# Shaping a nanobody against a single-stranded DNA-binding protein

We start with a nanobody that lies across several strands and a nearby loop of its target, a single-stranded DNA-binding protein from Chloroflexota.

Here is the target: MSLEMHVIGGYVGSDPETREVNGREEPQQVTSFSVAVNDSRRKDSPPTWYRVTAWNGLGNVVGQYVRKGDYVVVTADRLRVSTWEDRSGETRVTLELTASAVDFSANRRGETEAESEPKEEIPF

And here is the starting binder: EVQLVESGGGLVQAGGSLRLFCAASGFTVSNYFIAWLRQAPGKRREWVALILSNGEALYADSVKDRFTISRDNAKNTVSLQMNSLKPEDTAIYFCARVQGFIADLWGQGTQVTVSS

Folding the sequences together gives this model.
């Protein structure tokens, strides 16, 4: 049995897309998005792009809250390489991660959700 | 100039071993993902191995446990150790730099021929 763990941090390249796929017993939901990882040690390096897939409940959270331009940290238990030749004859090499966790900042959302309580106004 | 040059190909008997080298110039190999791909006569080019910038290696199922990709940062090279070679491993082997989702820089290829 092999165990692997991958952690990347980077910026989301496009709004996540959610689709339904056939599961063995019931339909499954999968959410996918791209993440650009920059190497801070070398400013001139181009970013490394990953395609991230999140299933079911995690995918739903990602689809609701993650948007293009967000900074995310993705923890994944599997990294695969997918290759194909596109219509222009270029060989595509895609690093694909299946996420086990996605941590994201709410910087674009602004404030965190807070409990509201009724308050009496104090007249001045 | 930016380039990749493969070497180390040749003729080897089945069960034998061969080591390929991919020398990079004009860029630092450890800043990129470097892939080995191969193309047999009449077949599509297929991915063989990939080394990530952090040094992690990934392999196609057909070569897993037989091939080992490694990187020598001091020499700016990537190598592919090929053990337990089979006739179906016969192909032209290419190294390529991966940027974004595209192999954007290729070597000229080196022929590997495995005889039975």
């Amino acid at each position: 049995m092999s165990l692997e763990m991958h952690v990347i941090g980077g910026y989301v390249g496009s709004d996540p897309e959610t689709r339904e796929v056939n599961g063995r017993e019931e339909p499954q939901q999968v959410t996918s998005f791209s993440v650009a990882v920059n190497d801070s040690r070398r400013k001139d390096s181009p970013p490394t792009w990953y395609r991230v897939t999140a299933w079911n409940g995690l995918g739903n959270v990602v689809g609701q809250y993650v948007r293009k331009g967000d900074y995310v940290v993705v923890t994944a238990d599997r990294l695969r390489v997918s290759t194909w030749e596109d219509r222009s004859g270029e060989t595509r090499v895609t690093l694909e991660l299946t996420a086990s966790a996605v941590d994201f900042s709410a910087n674009r959302r602004g404030e965190t959700e807070a409990e509201s309580e009724p308050k009496e106004e104090i007249p001045f | 100039e930016v380039q990749l040059v493969e070497s180390g190909g040749g003729l080897v008997q089945a069960g034998g071993s061969l080591r390929l080298f991919c020398a990079a110039s004009g860029f630092t190999v450890s800043n990129y993902f470097i892939a080995w791909l191969r193309q047999a006569p009449g077949k599509r080019r297929e991915w063989v191995a990939l080394i990530l910038s952090n040094g992690e290696a990934l392999y196609a199922d057909s070569v897993k446990d037989r091939f080992t990709i490694s990187r020598d940062n001091a020499k700016n090279t990537v190598s592919l150790q090929m053990n337990s070679l089979k006739p179906e491993d016969t192909a032209i082997y290419f190294c390529a730099r991966v940027q974004g989702f595209i192999a954007d820089l290729w070597g000229q290829g080196t022929q590997v021929t495995v005889s039975s």

Every complex we discuss is a computed model, and every outcome is a prediction drawn from it, with nothing measured. Numbering runs sequentially along each chain, with no antibody scheme.

In the binder's CDR3, Phe101 and Ala103 form backbone-to-backbone hydrogen bonds with target Val93 and Thr91, respectively, and the phenyl ring rests among target Ser34, Trp49, Tyr50 and Thr94. CDR1 sets Tyr32 against target Pro46, and Phe33 against target Thr48 and Leu95. The CDR2 leucines and framework Trp47 cover a largely hydrophobic patch formed by target Leu79, Val81, Thr83 and Leu95.

Each round mutates the best design so far, which we call the reference.

## Round 1: N31L/F101Y

We begin with N31L/F101Y, which is predicted to be neutral. Binder Leu31 gains a backbone hydrogen bond to target Arg42. Tyr101 keeps the bond to target Val93, but retains only Trp49 among the ring's packing partners, and binder Leu50 leaves target Val81. Gains and losses may cancel, and we keep the starting design.

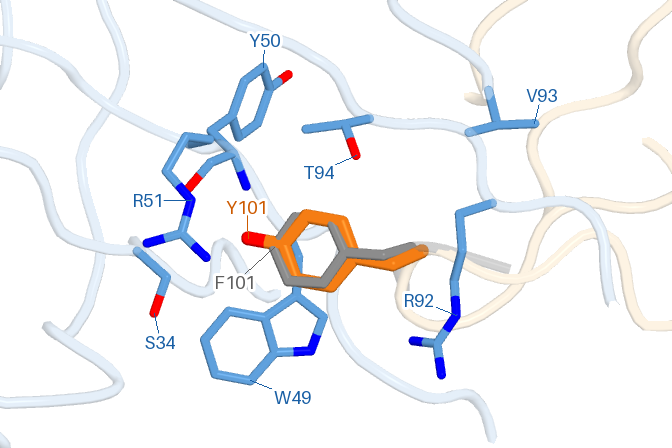
F101Y is shown with the old side chain in gray, the new one in orange, and target Ser34, Trp49, Tyr50, Arg51, Arg92, Val93 and Thr94 in blue. Only one of the repeated predictions is pictured each time, with dashes for its possible hydrogen bonds; a bond that most other predictions lack is treated as absent in the text.

## Round 2: Y32N

Y32N is predicted to diminish binding. The binder's tyrosine lies against target Pro46, a familiar pairing of aromatic ring and proline. The variant cannot be placed reliably, so we can only infer that a small polar amide replaces that surface poorly. Tyrosine stays.

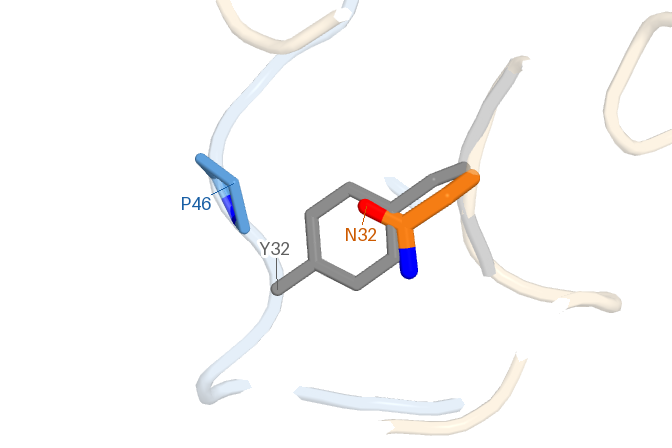
Y32N appears beside target Pro46, with the variant laid onto the reference's pose.

## Round 3: G100S

With G100S, the ranking hardly moves. Binder Gly100 only grazes target Pro47, Trp49 and Val93, and serine finds no lasting partner. There seems to be room for a small side chain but no reward for it, so we keep glycine.

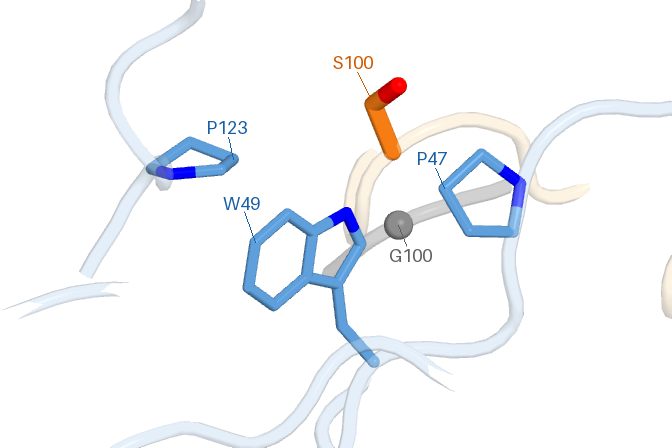
Here is G100S with target Pro47, Trp49 and Pro123.

## Round 4: N31S

N31S ranks level with the reference. Binder Asn31 skims target Asp39, Arg42 and Ser45, while serine brushes Ser45 and Pro46. Exchanging small polar residues at this loose edge appears to matter little, and asparagine remains.

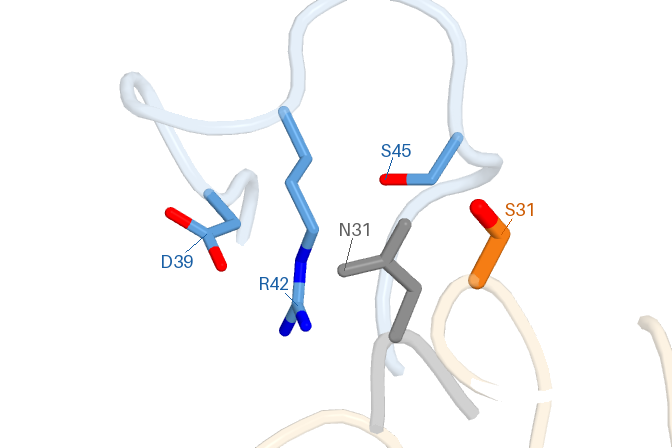
N31S is drawn with target Asp39, Arg42 and Ser45.

## Round 5: E56L/A103T

Next comes E56L/A103T, predicted to bind more weakly. In the reference, binder Glu56 hydrogen-bonds to target His6, and binder Ala103 pairs its backbone with target Thr91. Leucine cannot make that side-chain bond, and a branched threonine might crowd the backbone pairing. The variant's placement is uncertain, so we drop both without knowing which is responsible.

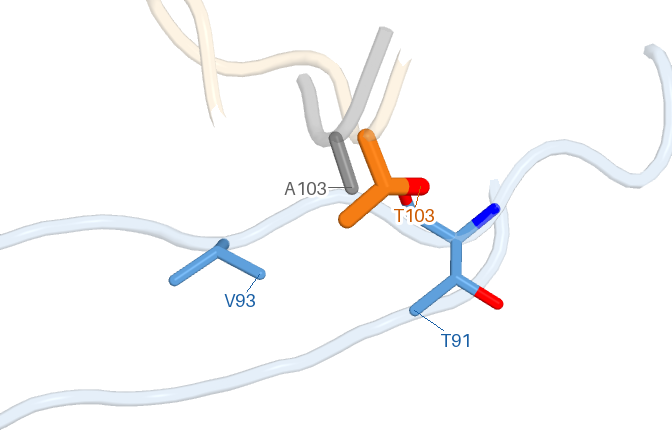
This view shows A103T with target Thr91 and Val93.

## Round 6: S53P/I102L

S53P/I102L is predicted to boost binding. Binder Ser53 has no stable contact, and proline only brushes target Thr48. Where Ile102 lies against target Arg92, leucine reaches Glu90 as well. Binder Phe33 also trades target Thr48 for Val93, and binder Leu50 gains target Leu95.

Leucine may fit better along the carbon stems of those charged side chains, and proline may stiffen CDR2, but this round cannot separate their effects. Both enter the new reference.

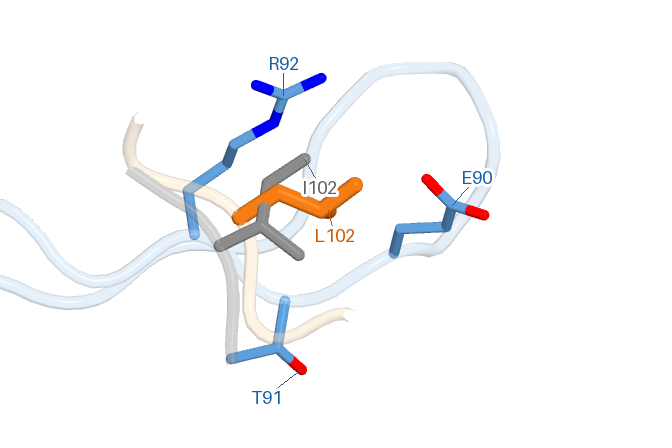
I102L is seen alongside target Glu90, Thr91 and Arg92.

## Round 7: N54K

The prediction for N54K is neutral. Neither asparagine nor lysine at binder position 54 holds on to the target, so the added charge apparently goes unused. Binder Gln99 loses its contact with target Pro46 at no evident cost. The reference stands.

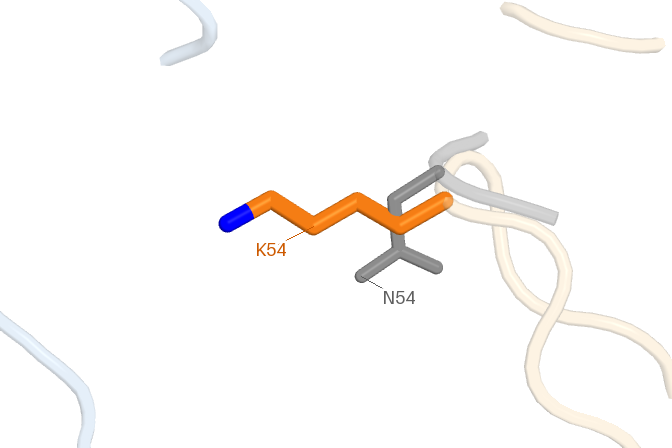
N54K is shown with no target residue close enough to draw.

## Round 8: N31E

N31E is inferior by the score. In the current reference, binder Asn31 hydrogen-bonds to target Arg42 and rests against Ser45. Glutamate instead lies along that arginine and forms a salt bridge, which sounds attractive. The contacts do not readily explain the result, though an exposed ion pair may not repay the cost of displacing water. We keep asparagine.

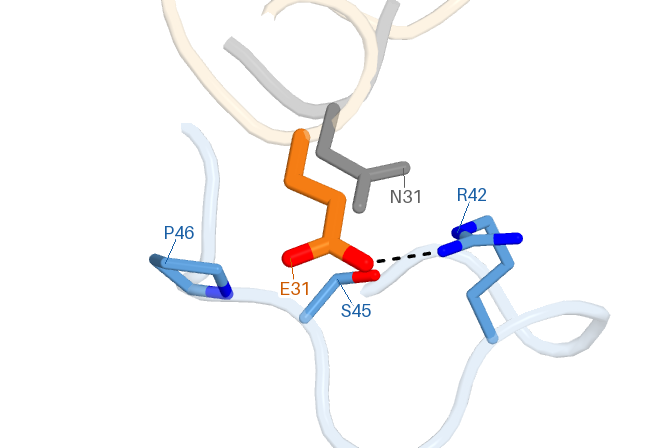
Here we see N31E with target Arg42, Ser45 and Pro46.

## Round 9: N31D/G100E

N31D/G100E is predicted to be strongly deleterious, and we discard it. It alters the binder asparagine that meets target Arg42 and Ser45, and the glycine that skirts target Trp49 and Arg92. No dependable pose emerges. An acid at binder position 31 may again be unwelcome, or glutamate may be too bulky where glycine sits.

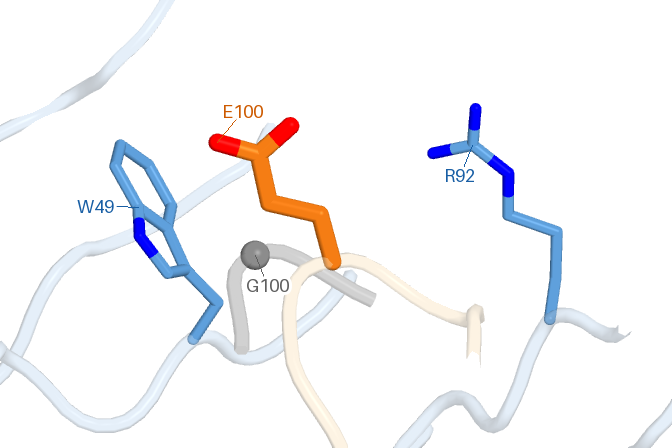
G100E is overlaid on the reference's pose, with target Trp49 and Arg92.

## Round 10: F101L

On its own, F101L ranks far lower. The binder's ring here contacts target Trp49, Tyr50, Arg51 and Thr94. Leucine keeps the backbone bond to target Val93, but its packing partners become Trp49, Val93 and Pro123. CDR1 loosens too, giving up contacts with target Ser45, Pro46 and Val93. Leucine's branched shape may fit this site poorly enough to disturb the neighboring loop. Phenylalanine stays.

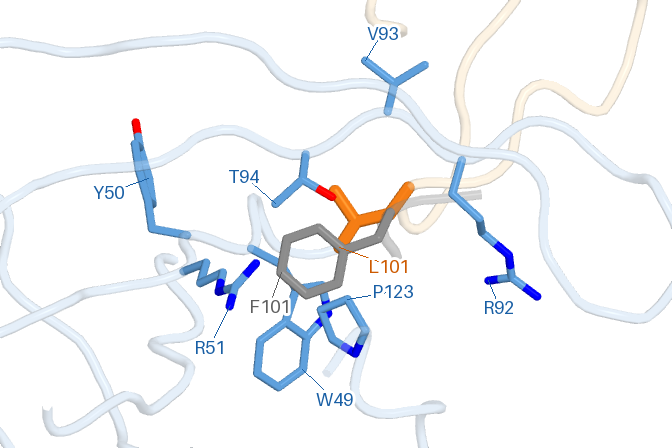
F101L is pictured among target Trp49, Tyr50, Arg51, Val93, Thr94 and Pro123.

## Round 11: L58F/F101L

L58F/F101L is predicted to bind much more weakly. Binder Phe58 covers target Leu79 and Val81, just as leucine does. Leu101 keeps its backbone bond but loses target Tyr50 and Arg51. Meanwhile, binder Phe33 shifts from target Val93 to Thr48, and binder Leu50 leaves target Leu95. Given round 10, F101L could account for the drop. Neither mutation is kept.

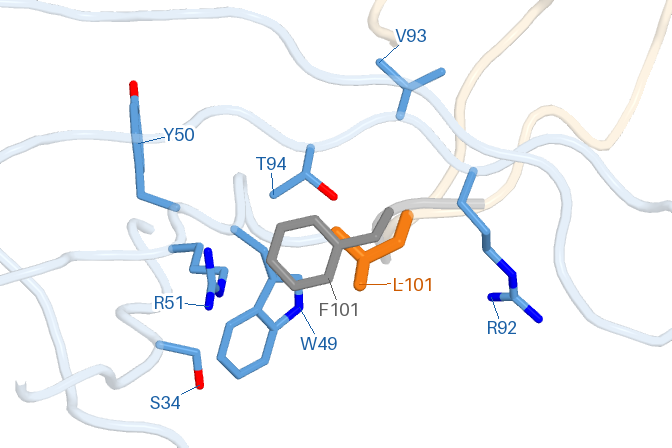
F101L appears with target Ser34, Trp49, Tyr50, Arg51, Val93 and Thr94.

## Round 12: F33V

Now take F33V, which is predicted to be beneficial. Binder Phe33 presses against target Val93 and Leu95, whereas valine only lightly meets Thr48 and Leu95. Binder Gln99 also loses target Pro46. The contacts alone do not explain this gain; perhaps the smaller side chain lets the surrounding interface settle more comfortably. Val33 joins Pro53 and Leu102 in the reference.

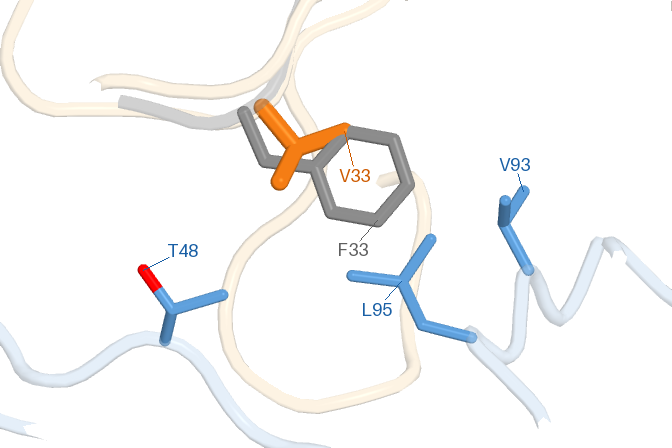
F33V is shown near target Thr48, Val93 and Leu95.

## Round 13: F101L/L102I

F101L/L102I ranks lower than this new reference. Binder Ile102 still reaches target Glu90 and Arg92. Leu101 preserves the backbone bond, but its packing shrinks to target Trp49, and binder Ala103 stops nestling against target Thr91. That resembles the earlier F101L variants, although L102I may contribute. We take neither forward.

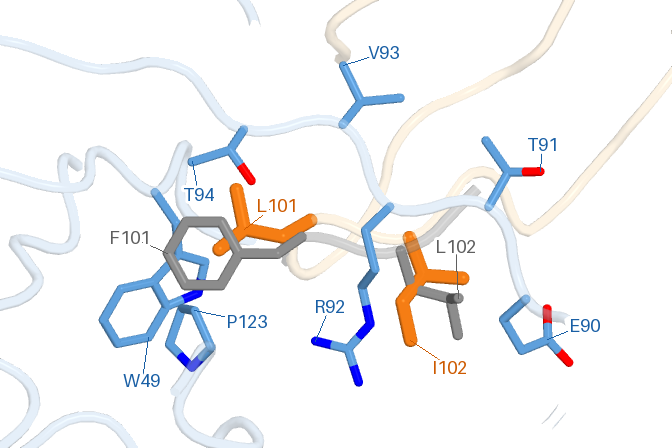
F101L/L102I is drawn with target Trp49, Glu90, Thr91, Arg92, Val93 and Thr94.

## Round 14: V98Y/L102E

By the score, V98Y/L102E is far inferior. In the reference, binder Val98 meets target Val93, and binder Leu102 lies along target Glu90 and Arg92. The variant has no trustworthy placement, so any explanation is tentative: tyrosine may overfill the valine's space, and glutamate may be repelled by target Glu90. Both are dropped.

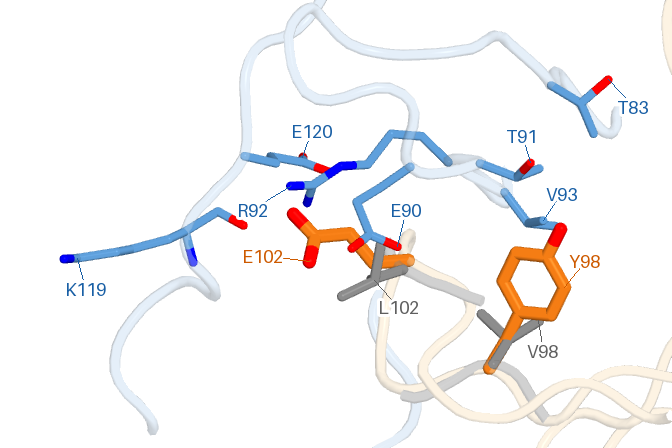
V98Y/L102E is laid onto the reference's pose, with target residues including Thr83, Glu90, Thr91, Arg92 and Val93.

## Round 15: E56Q

E56Q leaves predicted binding about where it is. By now binder Glu56 only grazes target His6 and Leu79, and glutamine does the same. The negative charge therefore seems dispensable in this design, but removing it brings no advantage, so glutamate remains.

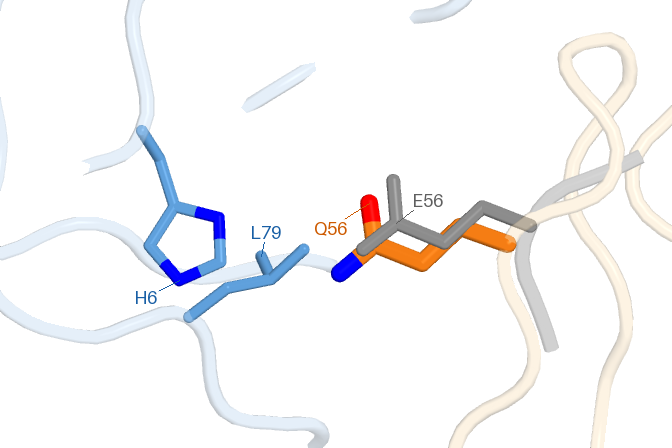
Here is E56Q beside target His6 and Leu79.

## Round 16: N54L/V98I

N54L/V98I is predicted to be neutral. Binder Leu54 comes into faint contact with target Asp39 and Arg41, where asparagine has no regular partner. Binder Ile98 meets target Val93 as valine does, suggesting that this hydrophobic contact can accommodate an extra carbon. The reference is unchanged.

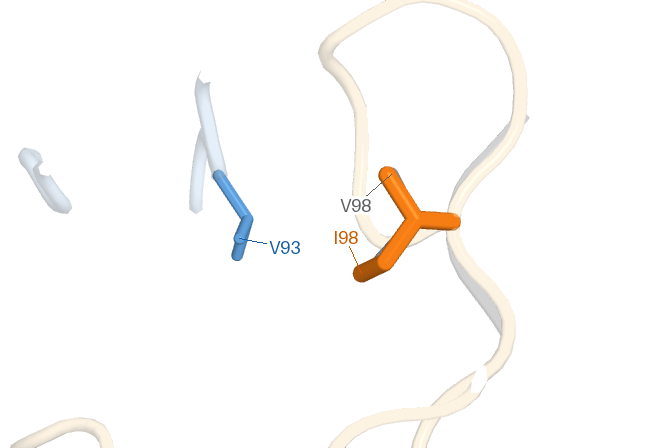
V98I is seen with target Val93.

## Round 17: N31S/F101Q

N31S/F101Q ranks about even with the reference. Binder Ser31 hydrogen-bonds to target Ser45, which asparagine simply rests against. Gln101 gives up the ring's broad packing, yet keeps the backbone bond to target Val93 and adds a hydrogen bond to target Thr94. These polar bonds may make up for the missing ring, an option leucine's side chain lacks. Glutamine is not tested alone, however, and we do not adopt the pair.

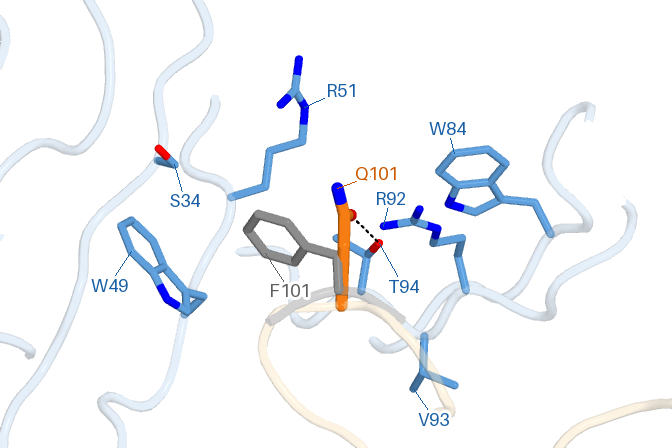
F101Q appears among target Ser34, Trp49, Arg51, Trp84, Arg92, Val93 and Thr94.

## Round 18: P53S/N54T

For P53S/N54T, the score is essentially unchanged. Binder Pro53 brushes target Arg42 and Thr48, serine brushes only the latter, and binder position 54 stays unengaged. Binder Ser30 gains a backbone hydrogen bond to target Arg42. Losing proline so cheaply hints that I102L matters more in round 6, though the second mutation clouds that inference. We retain Pro53 and Asn54.

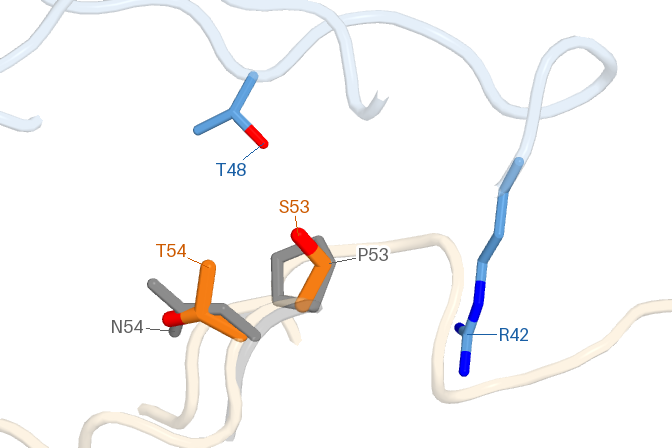
P53S/N54T is shown with target Arg42 and Thr48.

## Round 19: L58I

L58I is predicted to bind about as tightly as the reference. Both isomers at binder position 58 cover target Leu79 and Val81, so this patch seems to accept either branching pattern in a hydrophobic side chain. Leucine stays.

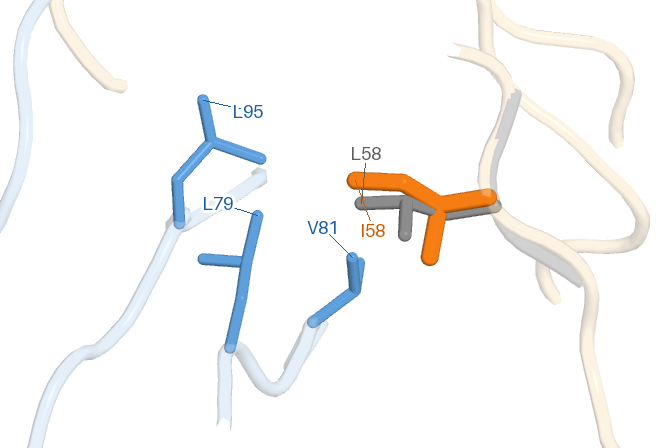
L58I is pictured with target Leu79, Val81 and Leu95.

## What this target wants

The best design is the reference from round 12, carrying F33V/S53P/I102L: EVQLVESGGGLVQAGGSLRLFCAASGFTVSNYVIAWLRQAPGKRREWVALILPNGEALYADSVKDRFTISRDNAKNTVSLQMNSLKPEDTAIYFCARVQGFLADLWGQGTQVTVSS

It ranks far higher than the start, and its interface is predicted with moderate confidence.

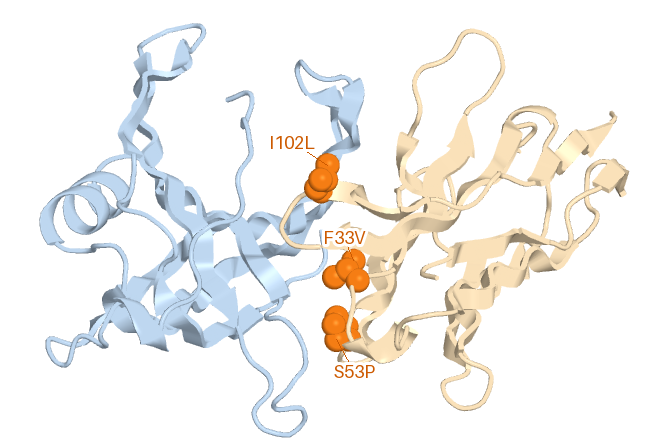
The whole final complex shows the target in pale blue, the binder in pale orange, and the side chains that differ from the start as orange spheres.

The predictions favor a CDR3 that pairs its backbone with target Val93 and Thr91 through binder positions 101 and 103. Phenylalanine at 101 spreads across target Ser34, Trp49, Tyr50, Arg51 and Thr94, although tyrosine and glutamine hold level in double mutants. Around it, the binder fares well with valine or isoleucine at 98, leucine at 102 along target Glu90 and Arg92, and small residues at 100 and 103.

Beyond CDR3, the favored design keeps binder Trp47, Leu50, Leu52 and Leu58 over the target's hydrophobic Leu79, Val81 and Leu95, while framework Arg45 and Trp106 meet target Thr91. In CDR1, the predictions favor Tyr32 against target Pro46, valine over phenylalanine at 33, and an uncharged residue at 31. Binder position 54 appears permissive.

In the binder, they argue against leucine at 101, asparagine at 32 and glutamate at 31. The evidence against aspartate at 31, glutamate at 100 or 102, tyrosine at 98, leucine at 56 and threonine at 103 is less certain, because it comes only from paired mutations with unreliable poses.